# Side-chain swaps in a minibinder against a Microbacterium UPF0311 protein

The target was the UPF0311 protein GCM10010915_00770 from Microbacterium.

Target sequence: MTELVWHDGVPQPRLEHVLTIRLELDGAHTTPTMGSGVQHGQVGVMSGSFEGPRLRGRALPAGGDSPLVLRHGIAQLDARYFLEVDDGTLIRIHNRGIFRMPPEVRERVNRGEDVSPNEYYIRTSPTFEVPEGPHDWLCQYTFVGYGRRDDRGNEISYFLVH

Starting minibinder: SRFLSPEERRRRERLRRMLQGFFKFFFLMWLNADDDEDEANREAKEKLKAFLESVKGKELTEEQEDELVRLIDEVYPRR

Predicted starting complex, target first:
Amino acid sequence: MTELVWHDGVPQPRLEHVLTIRLELDGAHTTPTMGSGVQHGQVGVMSGSFEGPRLRGRALPAGGDSPLVLRHGIAQLDARYFLEVDDGTLIRIHNRGIFRMPPEVRERVNRGEDVSPNEYYIRTSPTFEVPEGPHDWLCQYTFVGYGRRDDRGNEISYFLVH
Amino acid sequence: SRFLSPEERRRRERLRRMLQGFFKFFFLMWLNADDDEDEANREAKEKLKAFLESVKGKELTEEQEDELVRLIDEVYPRR
């Protein structure tokens, strides 16, 4: 049930947190700058977990992220992998987004210093493929992801756009 | 084991997690970027890259962790 709220003739989005995914990634490789002017990356999903109000489970050790790296610390994220719900349901996620970080923040991170999520930008737009059943609402809405680095790795919280 | 300040222990833990997780890709990407660097910084980056290759797939000893931190400090000197 969704009710639009209008402010000065513009509809106001309402976000609902539905899922947080935490991935363990490895096997990272980057290319040199290609003839097109970009670098390509590859990193594999080794394991992971996800949790939300309606479902929980794990990420399967397959798939990964193949980001496109632009100049000046901008990367276009492009992850494809499977989620397995505790009930055995397999869900395919394709998560695209933007990662950027100012140069001085990148240096602080690379020195091992702590940085606030307010100092960098990780935002995504996932799509899901889901079999018919209790989880098929995941392919009936649009979602956005908010990513952050924490002490245990990385995680992205996903929000349903009402 | 050696006695490190709480701040240095946390820093080393963050570096270990970074090299094991999602940000490892970005660490390597930024390390390989061709920025406007002086020759000394370029040499420091090459040393760090060689070190990372030499310990690829291995757990670091305390001595190797000390070396990692020293090499990182050469590339990204603290302010």
């Amino acid at each position: 049930m969704t009710e639009l709220v209008w402010h000065d003739g513009v509809p106001q989005p309402r976000l609902e947190h539905v899922l947080t995914i935490r991935l363990e990634l490895d096997g990272a490789h980057t290319t040199p700058t290609m003839g097109s002017g970009v670098q390509h990356g590859q990193v594999g999903v080794m394991s992971g977990s996800f949790e939300g109000p309606r479902l929980r489970g794990r990420a399967l050790p397959a798939g990964g992220d193949s980001p496109l790296v632009l100049r000046h610390g901008i990367a276009q994220l492009d992850a494809r992998y499977f989620l397995e719900v505790d009930d055995g349901t397999l869900i395919r996620i394709h998560n695209r987004g933007i990662f950027r970080m100012p140069p001085e923040v990148r240096e602080r991170v690379n020195r091992g210093e702590d940085v606030s999520p307010n100092e960098y930008y990780i935002r995504t737009s996932p799509t899901f493929e889901v079999p018919e059943g209790p989880h098929d609402w995941l392919c009936q809405y649009t979602f956005v992801g908010y990513g952050r680095r924490d002490d245990r790795g990385n995680e992205i919280s996903y929000f349903l756009v009402h | 084991s050696r006695f490190l300040s709480p701040e240095e222990r946390r820093r080393r833990e963050r570096l270990r997690r970074m090299l094991q997780g999602f940000f490892k890709f970005f660490f390597l990407m930024w390390l390989n970027a061709d920025d406007d660097e002086d020759e000394a910084n370029r040499e420091a980056k090459e040393k760090l890259k060689a070190f990372l290759e030499s310990v690829k797939g291995k757990e670091l000893t305390e001595e190797q962790e000390d070396e990692l931190v020293r090499l990182i400090d050469e590339v990204y000197p603290r302010r």

All structures and binding outcomes here are computed predictions, with no affinity measurements behind them.

1. The first variant changed the binder's leucine 15 to lysine, phenylalanine 22 to leucine and tryptophan 30 to phenylalanine. On the target, Leu15 had touched Arg111 and Gly112; Phe22, Leu25, Leu77 and Asn154; and Trp30, Phe99, Met101 and Arg106. The swaps were predicted to impair binding, so the starting sequence remained the working design. The binder shifted, and Lys15 found no steady partner, perhaps repelled by the target's Arg111.

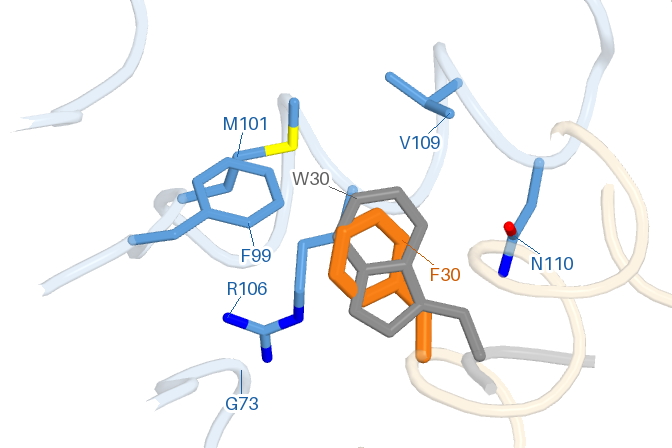
Tryptophan 30 to phenylalanine, with the old side chain gray, the new one orange and target residues, including Phe99, Met101 and Arg106, blue. Dashes in these pictures mark polar contacts in a single prediction; only those that persist from model to model count as bonds in the text.

2. Next came phenylalanine 23 to tyrosine and phenylalanine 25 to methionine. The first ring had contacted the target's Phe99, Ile122 and Arg149, the second its Thr30, Gly41 and Pro67. Predicted binding improved, and this became the working design. Met25 additionally reached target Gln42 and Val43, suggesting that a flexible chain fitted better there, though neither swap was tested alone.

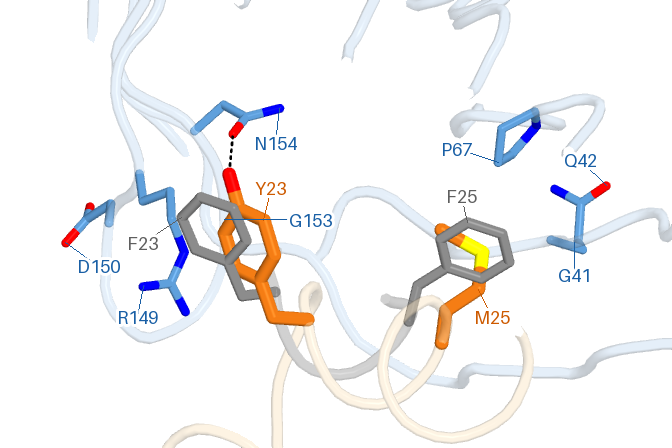
Phenylalanine 25 to methionine and phenylalanine 23 to tyrosine, with target Gly41, Gln42, Pro67 and Arg149.

3. This variant combined glycine 21 to glutamate, phenylalanine 26 to tyrosine and isoleucine 72 to leucine. Phe26 had rested against the target's Pro67, Val69, Ala75 and Phe99, while Gly21 grazed its Asp26 region and Ile72 its Asn110 and Arg111. The combination was predicted to impair binding. Tyr26 hydrogen-bonded to target Asp65, but Glu21 sat near target Asp26, where like charges may have repelled.

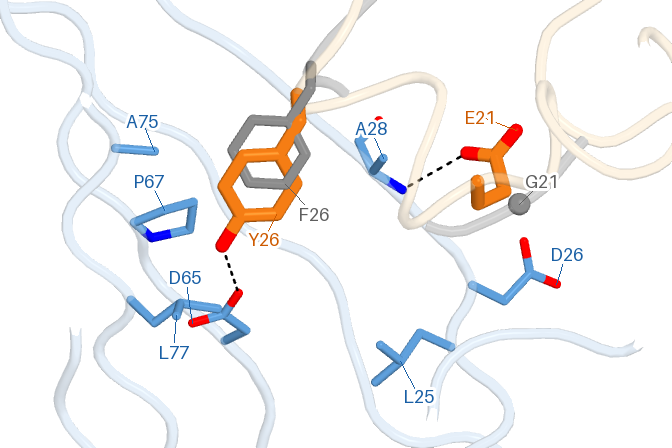
Phenylalanine 26 to tyrosine and glycine 21 to glutamate, with target Asp26, Asp65 and Pro67.

4. A single loop swap took phenylalanine 22 to proline. Phe22 had made backbone hydrogen bonds to the target's Leu25 and Arg152 and touched its Val43, Gly153 and Asn154. Proline was predicted to improve binding and joined the working design. It lay against target Leu25 and Arg152 without those bonds, while the binder's Tyr23 gained a hydrogen bond to the target's Gly153 backbone, and its Asn32 one to Gln39. Proline's rigid ring probably set the loop in a useful shape.

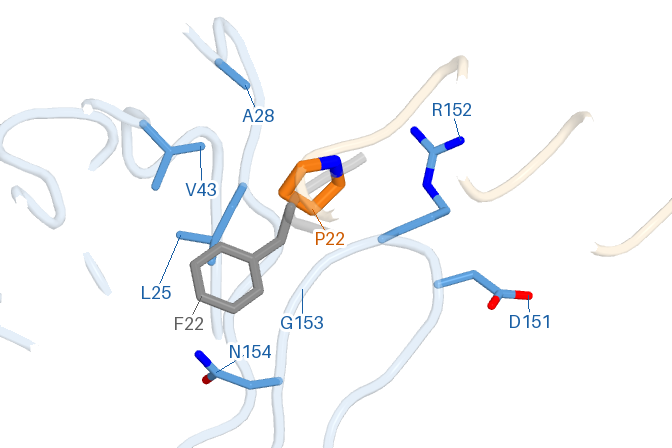
Phenylalanine 22 to proline, with target Leu25, Arg152 and Gly153.

5. Isoleucine 72 to valine was paired with tyrosine 76 to phenylalanine. Ile72 had only brushed the target, whereas Tyr76 lay along its Glu107, Asn110 and Arg111, hydrogen-bonding to Asn110. The pair was predicted to impair binding. Val72 met target Arg111, and Phe76 kept the ring contacts but had no hydroxyl for the bond, a plausible cost.

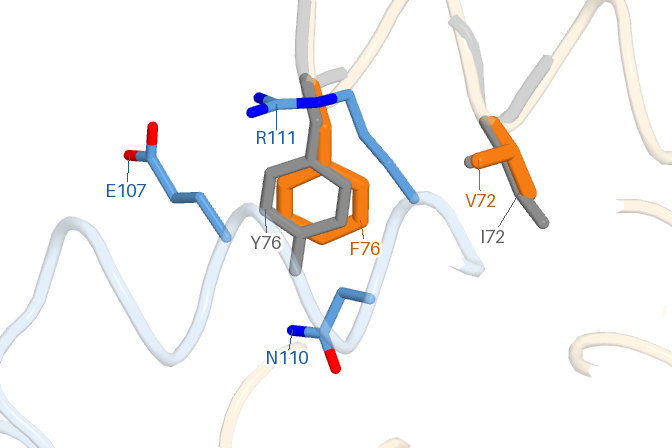
Tyrosine 76 to phenylalanine and isoleucine 72 to valine, with target Glu107, Asn110 and Arg111.

6. Tyrosine 76 to phenylalanine returned with arginine 14 to glutamine. Arg14 had run along the target's Gly112, Glu113 and Asp114, bonding to the Gly112 backbone. Predicted binding was severely impaired. The bond from position 76 was again missing, and Gln14 made only a hydrogen bond to target Asp114. The steeper decline suggests that this acidic loop prefers a long, positive side chain.

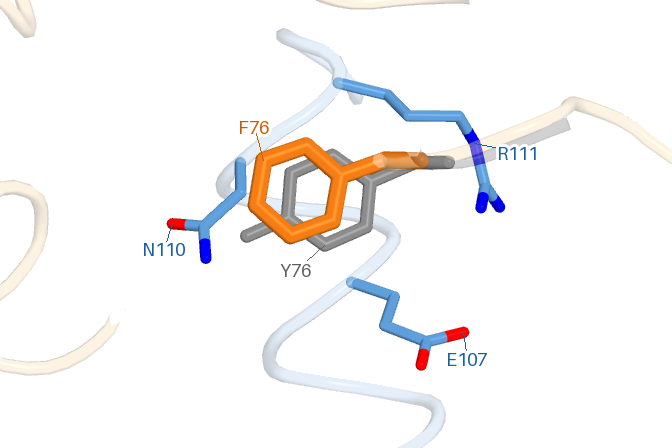
Tyrosine 76 to phenylalanine, with target Glu107, Asn110 and Arg111.

7. Here the swaps were methionine 18 to glutamine, tyrosine 23 to leucine and phenylalanine 27 to threonine. On the target, Met18 had touched Val109; Tyr23, Arg149 and Gly153; and Phe27, Asn110. Together they were predicted to impair binding. Gln18 bonded to the target's Val109 backbone, but Leu23 and Thr27 hardly reached the surface, so losing both rings may have outweighed that gain.

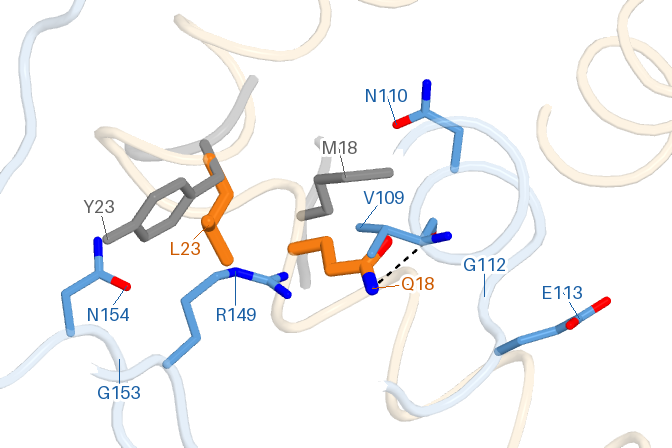
Tyrosine 23 to leucine and methionine 18 to glutamine, with target Val109, Arg149 and Gly153.

8. The swap of isoleucine 72 to glutamine altered a residue at the fringe of the target's Asn110 and Arg111. It was predicted to impair binding greatly. Gln72 gained a hydrogen bond to the target's Asn110 backbone, so the contacts hardly explain this. Isoleucine may support the binder's own fold.

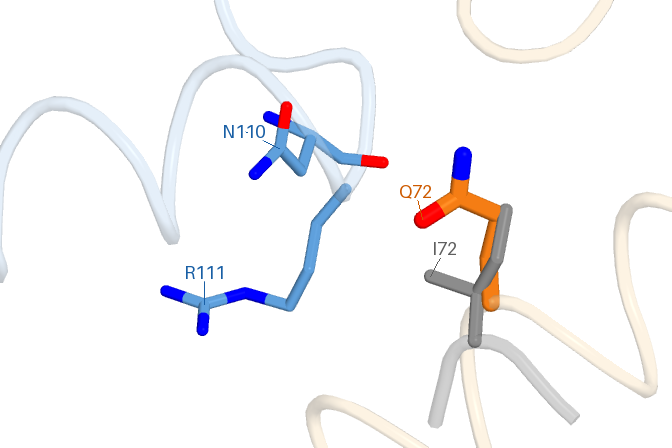
Isoleucine 72 to glutamine, with target Asn110 and Arg111.

9. The next swap, leucine 15 to aspartate, replaced the side chain lying against the target's Arg111 and Gly112. A large impairment of binding was predicted, and the binder could not be placed reliably. A short, charged group probably substitutes poorly for a nonpolar contact here.

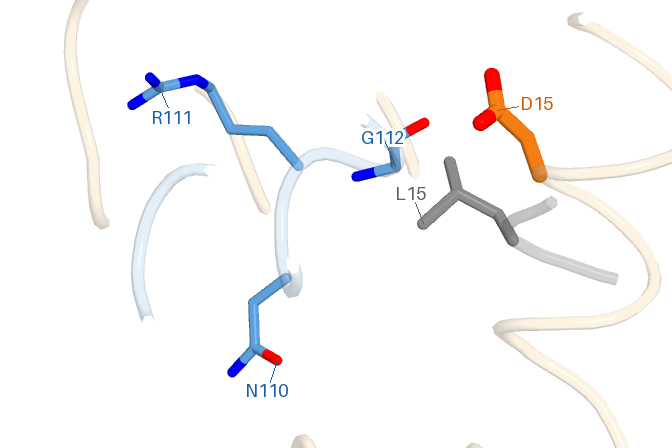
Leucine 15 to aspartate, laid onto the earlier design's pose, with target Arg111 and Gly112.

10. The same contact with target Arg111 and Gly112 was altered by leucine 15 to tyrosine. This was predicted to impair binding sharply. Tyr15 bonded to the target's Asn110 and Arg111 backbone, but the binder's Tyr23 lost its hold on target Gly153. The bulkier ring may have disturbed the fit elsewhere.

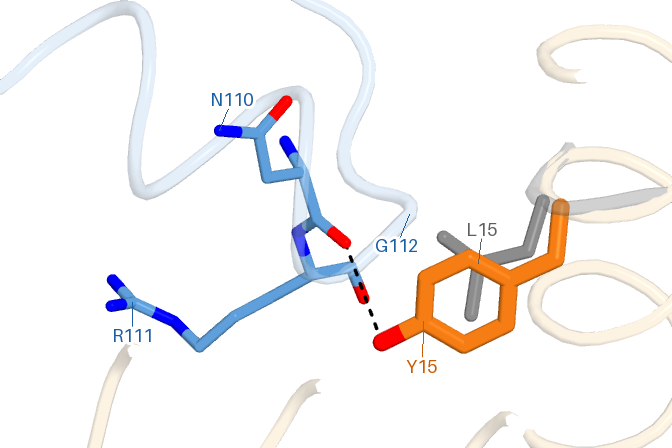
Leucine 15 to tyrosine, with target Asn110, Arg111 and Gly112.

11. Changing asparagine 32 to aspartate affected a loop residue hydrogen-bonded to the target's Gln39. Predicted binding was essentially unchanged, and the working design kept asparagine. Asp32 only skimmed that glutamine, suggesting the bond contributed little.

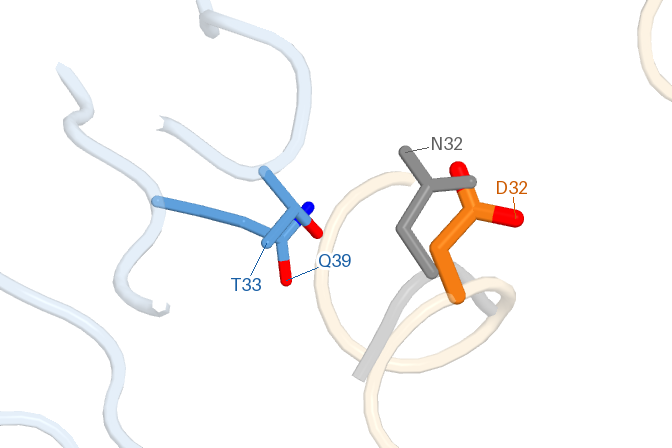
Asparagine 32 to aspartate, with target Thr33 and Gln39.

12. This variant carried tyrosine 23 to serine and methionine 29 to proline. Tyr23 had held the target's Arg149 and Gly153, while Met29 spanned its Thr30, Gln39 to Gly41, and Val69. The prediction was for greatly impaired binding. The binder moved, Ser23 bonded to the target's Leu25 and Arg152 backbone, and Pro29 made little contact. Proline may also have distorted the binder's second helix.

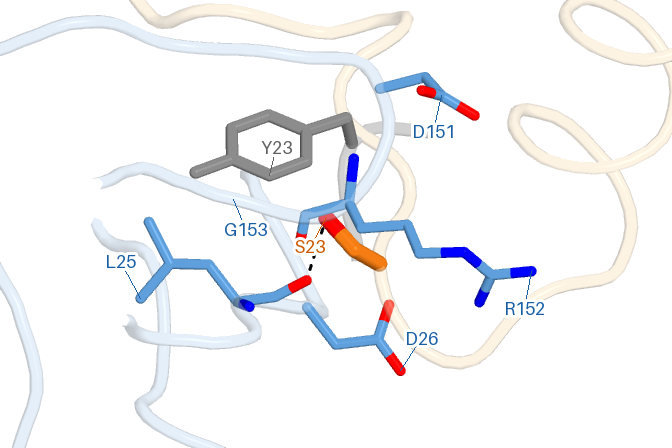
Tyrosine 23 to serine, with the old binder laid onto the new pose beside target Leu25 and Arg152.

13. Arginine 11 to serine came with methionine 18 to isoleucine and methionine 25 to leucine. On the target, Arg11 had bonded to the Arg111 backbone, Met18 had touched Val109, and Met25 had stretched from Thr30 to Pro67. These swaps were predicted to impair binding badly. Leu25 kept most contacts, but Ser11 and Ile18 scarcely met the target, probably lacking the reach.

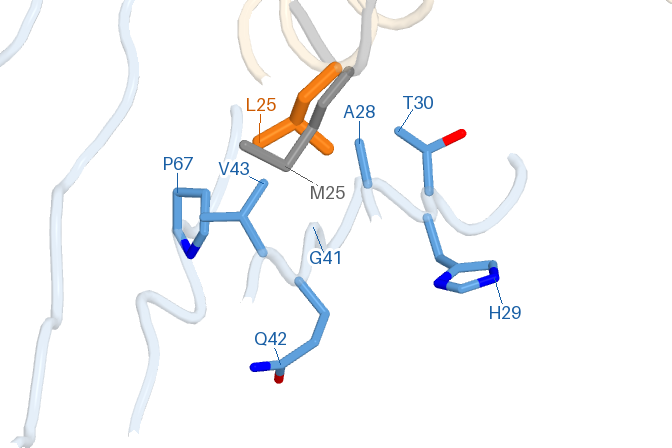
Methionine 25 to leucine, with target Thr30, Gly41, Val43 and Pro67.

14. Tyrosine 23 to isoleucine accompanied leucine 28 to lysine. Tyr23 had engaged the target's Arg149 and Gly153, while Leu28 grazed its Thr30 and Gln39. Binding was predicted to be impaired. Lys28 stayed peripheral, and Ile23 kept only target Arg149, again suggesting that tyrosine's bond to Gly153 mattered.

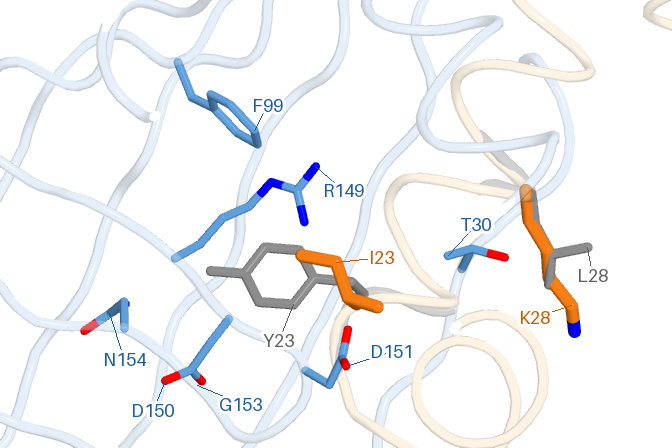
Tyrosine 23 to isoleucine and leucine 28 to lysine, with target Thr30, Arg149 and Gly153.

15. The swaps here were leucine 15 to tryptophan, methionine 25 to alanine and tryptophan 30 to aspartate. On the target, Leu15 had met Arg111 and Gly112; Met25, the patch around Gly41; and Trp30, Gly73, Phe99, Met101 and Arg106. The set was predicted to impair binding heavily. Asp30 formed a salt bridge with target Arg106, but the binder shifted, Trp15 made only glancing contact and Tyr23 lost its hydrogen bond. Excess bulk at 15 may again have contributed.

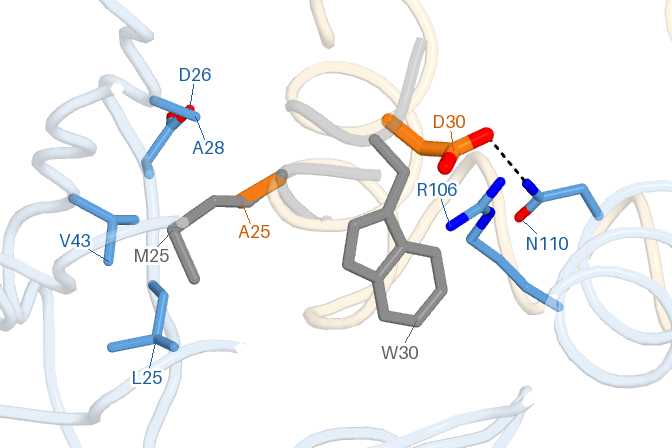
Methionine 25 to alanine and tryptophan 30 to aspartate, with the old binder laid onto the new pose beside target Leu25 and Arg106.

16. Arginine 11 to glutamate was joined by asparagine 32 to glutamine. The old residues had bonded to the target's Arg111 backbone and Gln39, respectively. This pairing was predicted to impair binding. Both bonds disappeared, and Glu11 faced the like charge of target Glu113. Since the Gln39 bond had seemed dispensable, the charge reversal was the likelier cause.

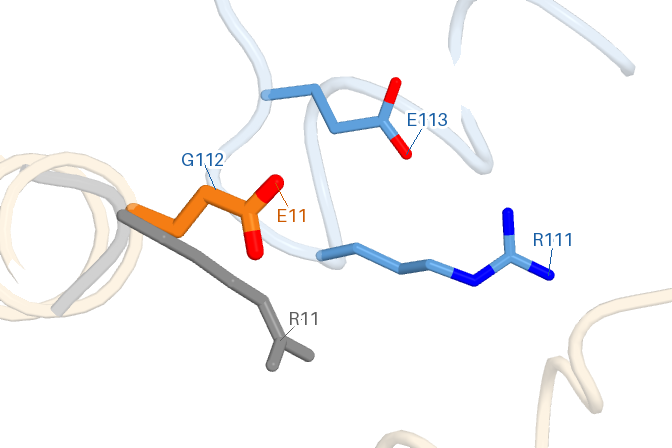
Arginine 11 to glutamate, with target Arg111, Gly112 and Glu113.

17. This variant made three swaps: phenylalanine 26 to glutamate, tryptophan 30 to glycine and glutamate 62 to aspartate. Phe26 had touched the target's Pro67, Val69, Ala75 and Phe99, and Trp30 its Gly73, Phe99, Met101 and Arg106; Glu62 had no steady partner. The trio was predicted to improve binding and became the working design. Glu26 formed salt bridges with target Arg106 and Arg149, while Gly30 and Asp62 made no lasting contact. Charge pairing probably repaid the lost aromatic contacts, perhaps with glycine making room, though no swap was isolated.

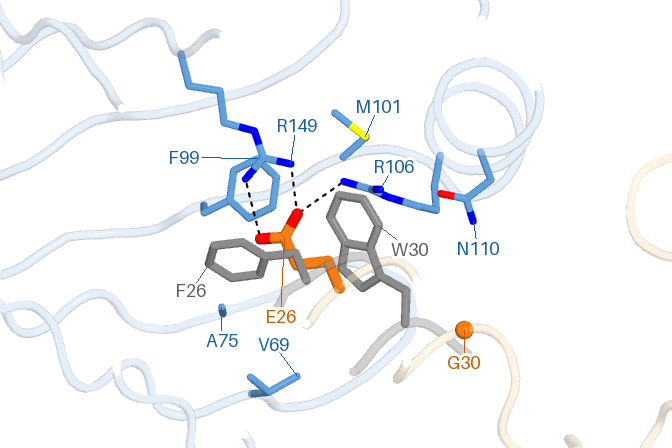
Phenylalanine 26 to glutamate and tryptophan 30 to glycine, with target Phe99, Arg106 and Arg149.

Variant 17 was the best overall, with a confidently modelled interface and predicted binding far better than at the start. It carried Pro22, Tyr23, Met25, Glu26, Gly30 and Asp62.

Final sequence: SRFLSPEERRRRERLRRMLQGPYKMEFLMGLNADDDEDEANREAKEKLKAFLESVKGKELTDEQEDELVRLIDEVYPRR

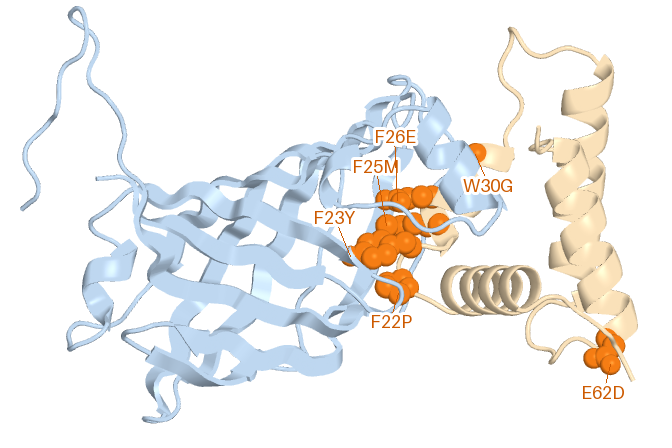
The whole final complex, with the target pale blue, the binder pale orange and side chains that differ from the start as orange spheres.

The predictions favor a binder whose first helix meets the target's Val109 to Asp114 stretch with arginines at 11 and 14, a medium-sized nonpolar leucine at 15 and methionine at 18. On the binder, Arg17 pairs with target Asp151, while Phe27 and Tyr76 cover target Asn110, the tyrosine adding a hydrogen bond. In the loop they favor proline at 22 and tyrosine at 23, against the target's Arg152 and Gly153. Beyond it, they favor methionines at 25 and 29 near target Thr30, and glutamate at 26, alongside glycine at 30, to engage target Arg106 and Arg149. Many of these preferences rest on combined swaps.

The clearest things to avoid are aspartate or tyrosine at binder position 15 and glutamine at 72. Less certainly, the predictions disfavor acids facing the target's Asp26 or Glu113, proline at binder position 29, and losing either interface tyrosine.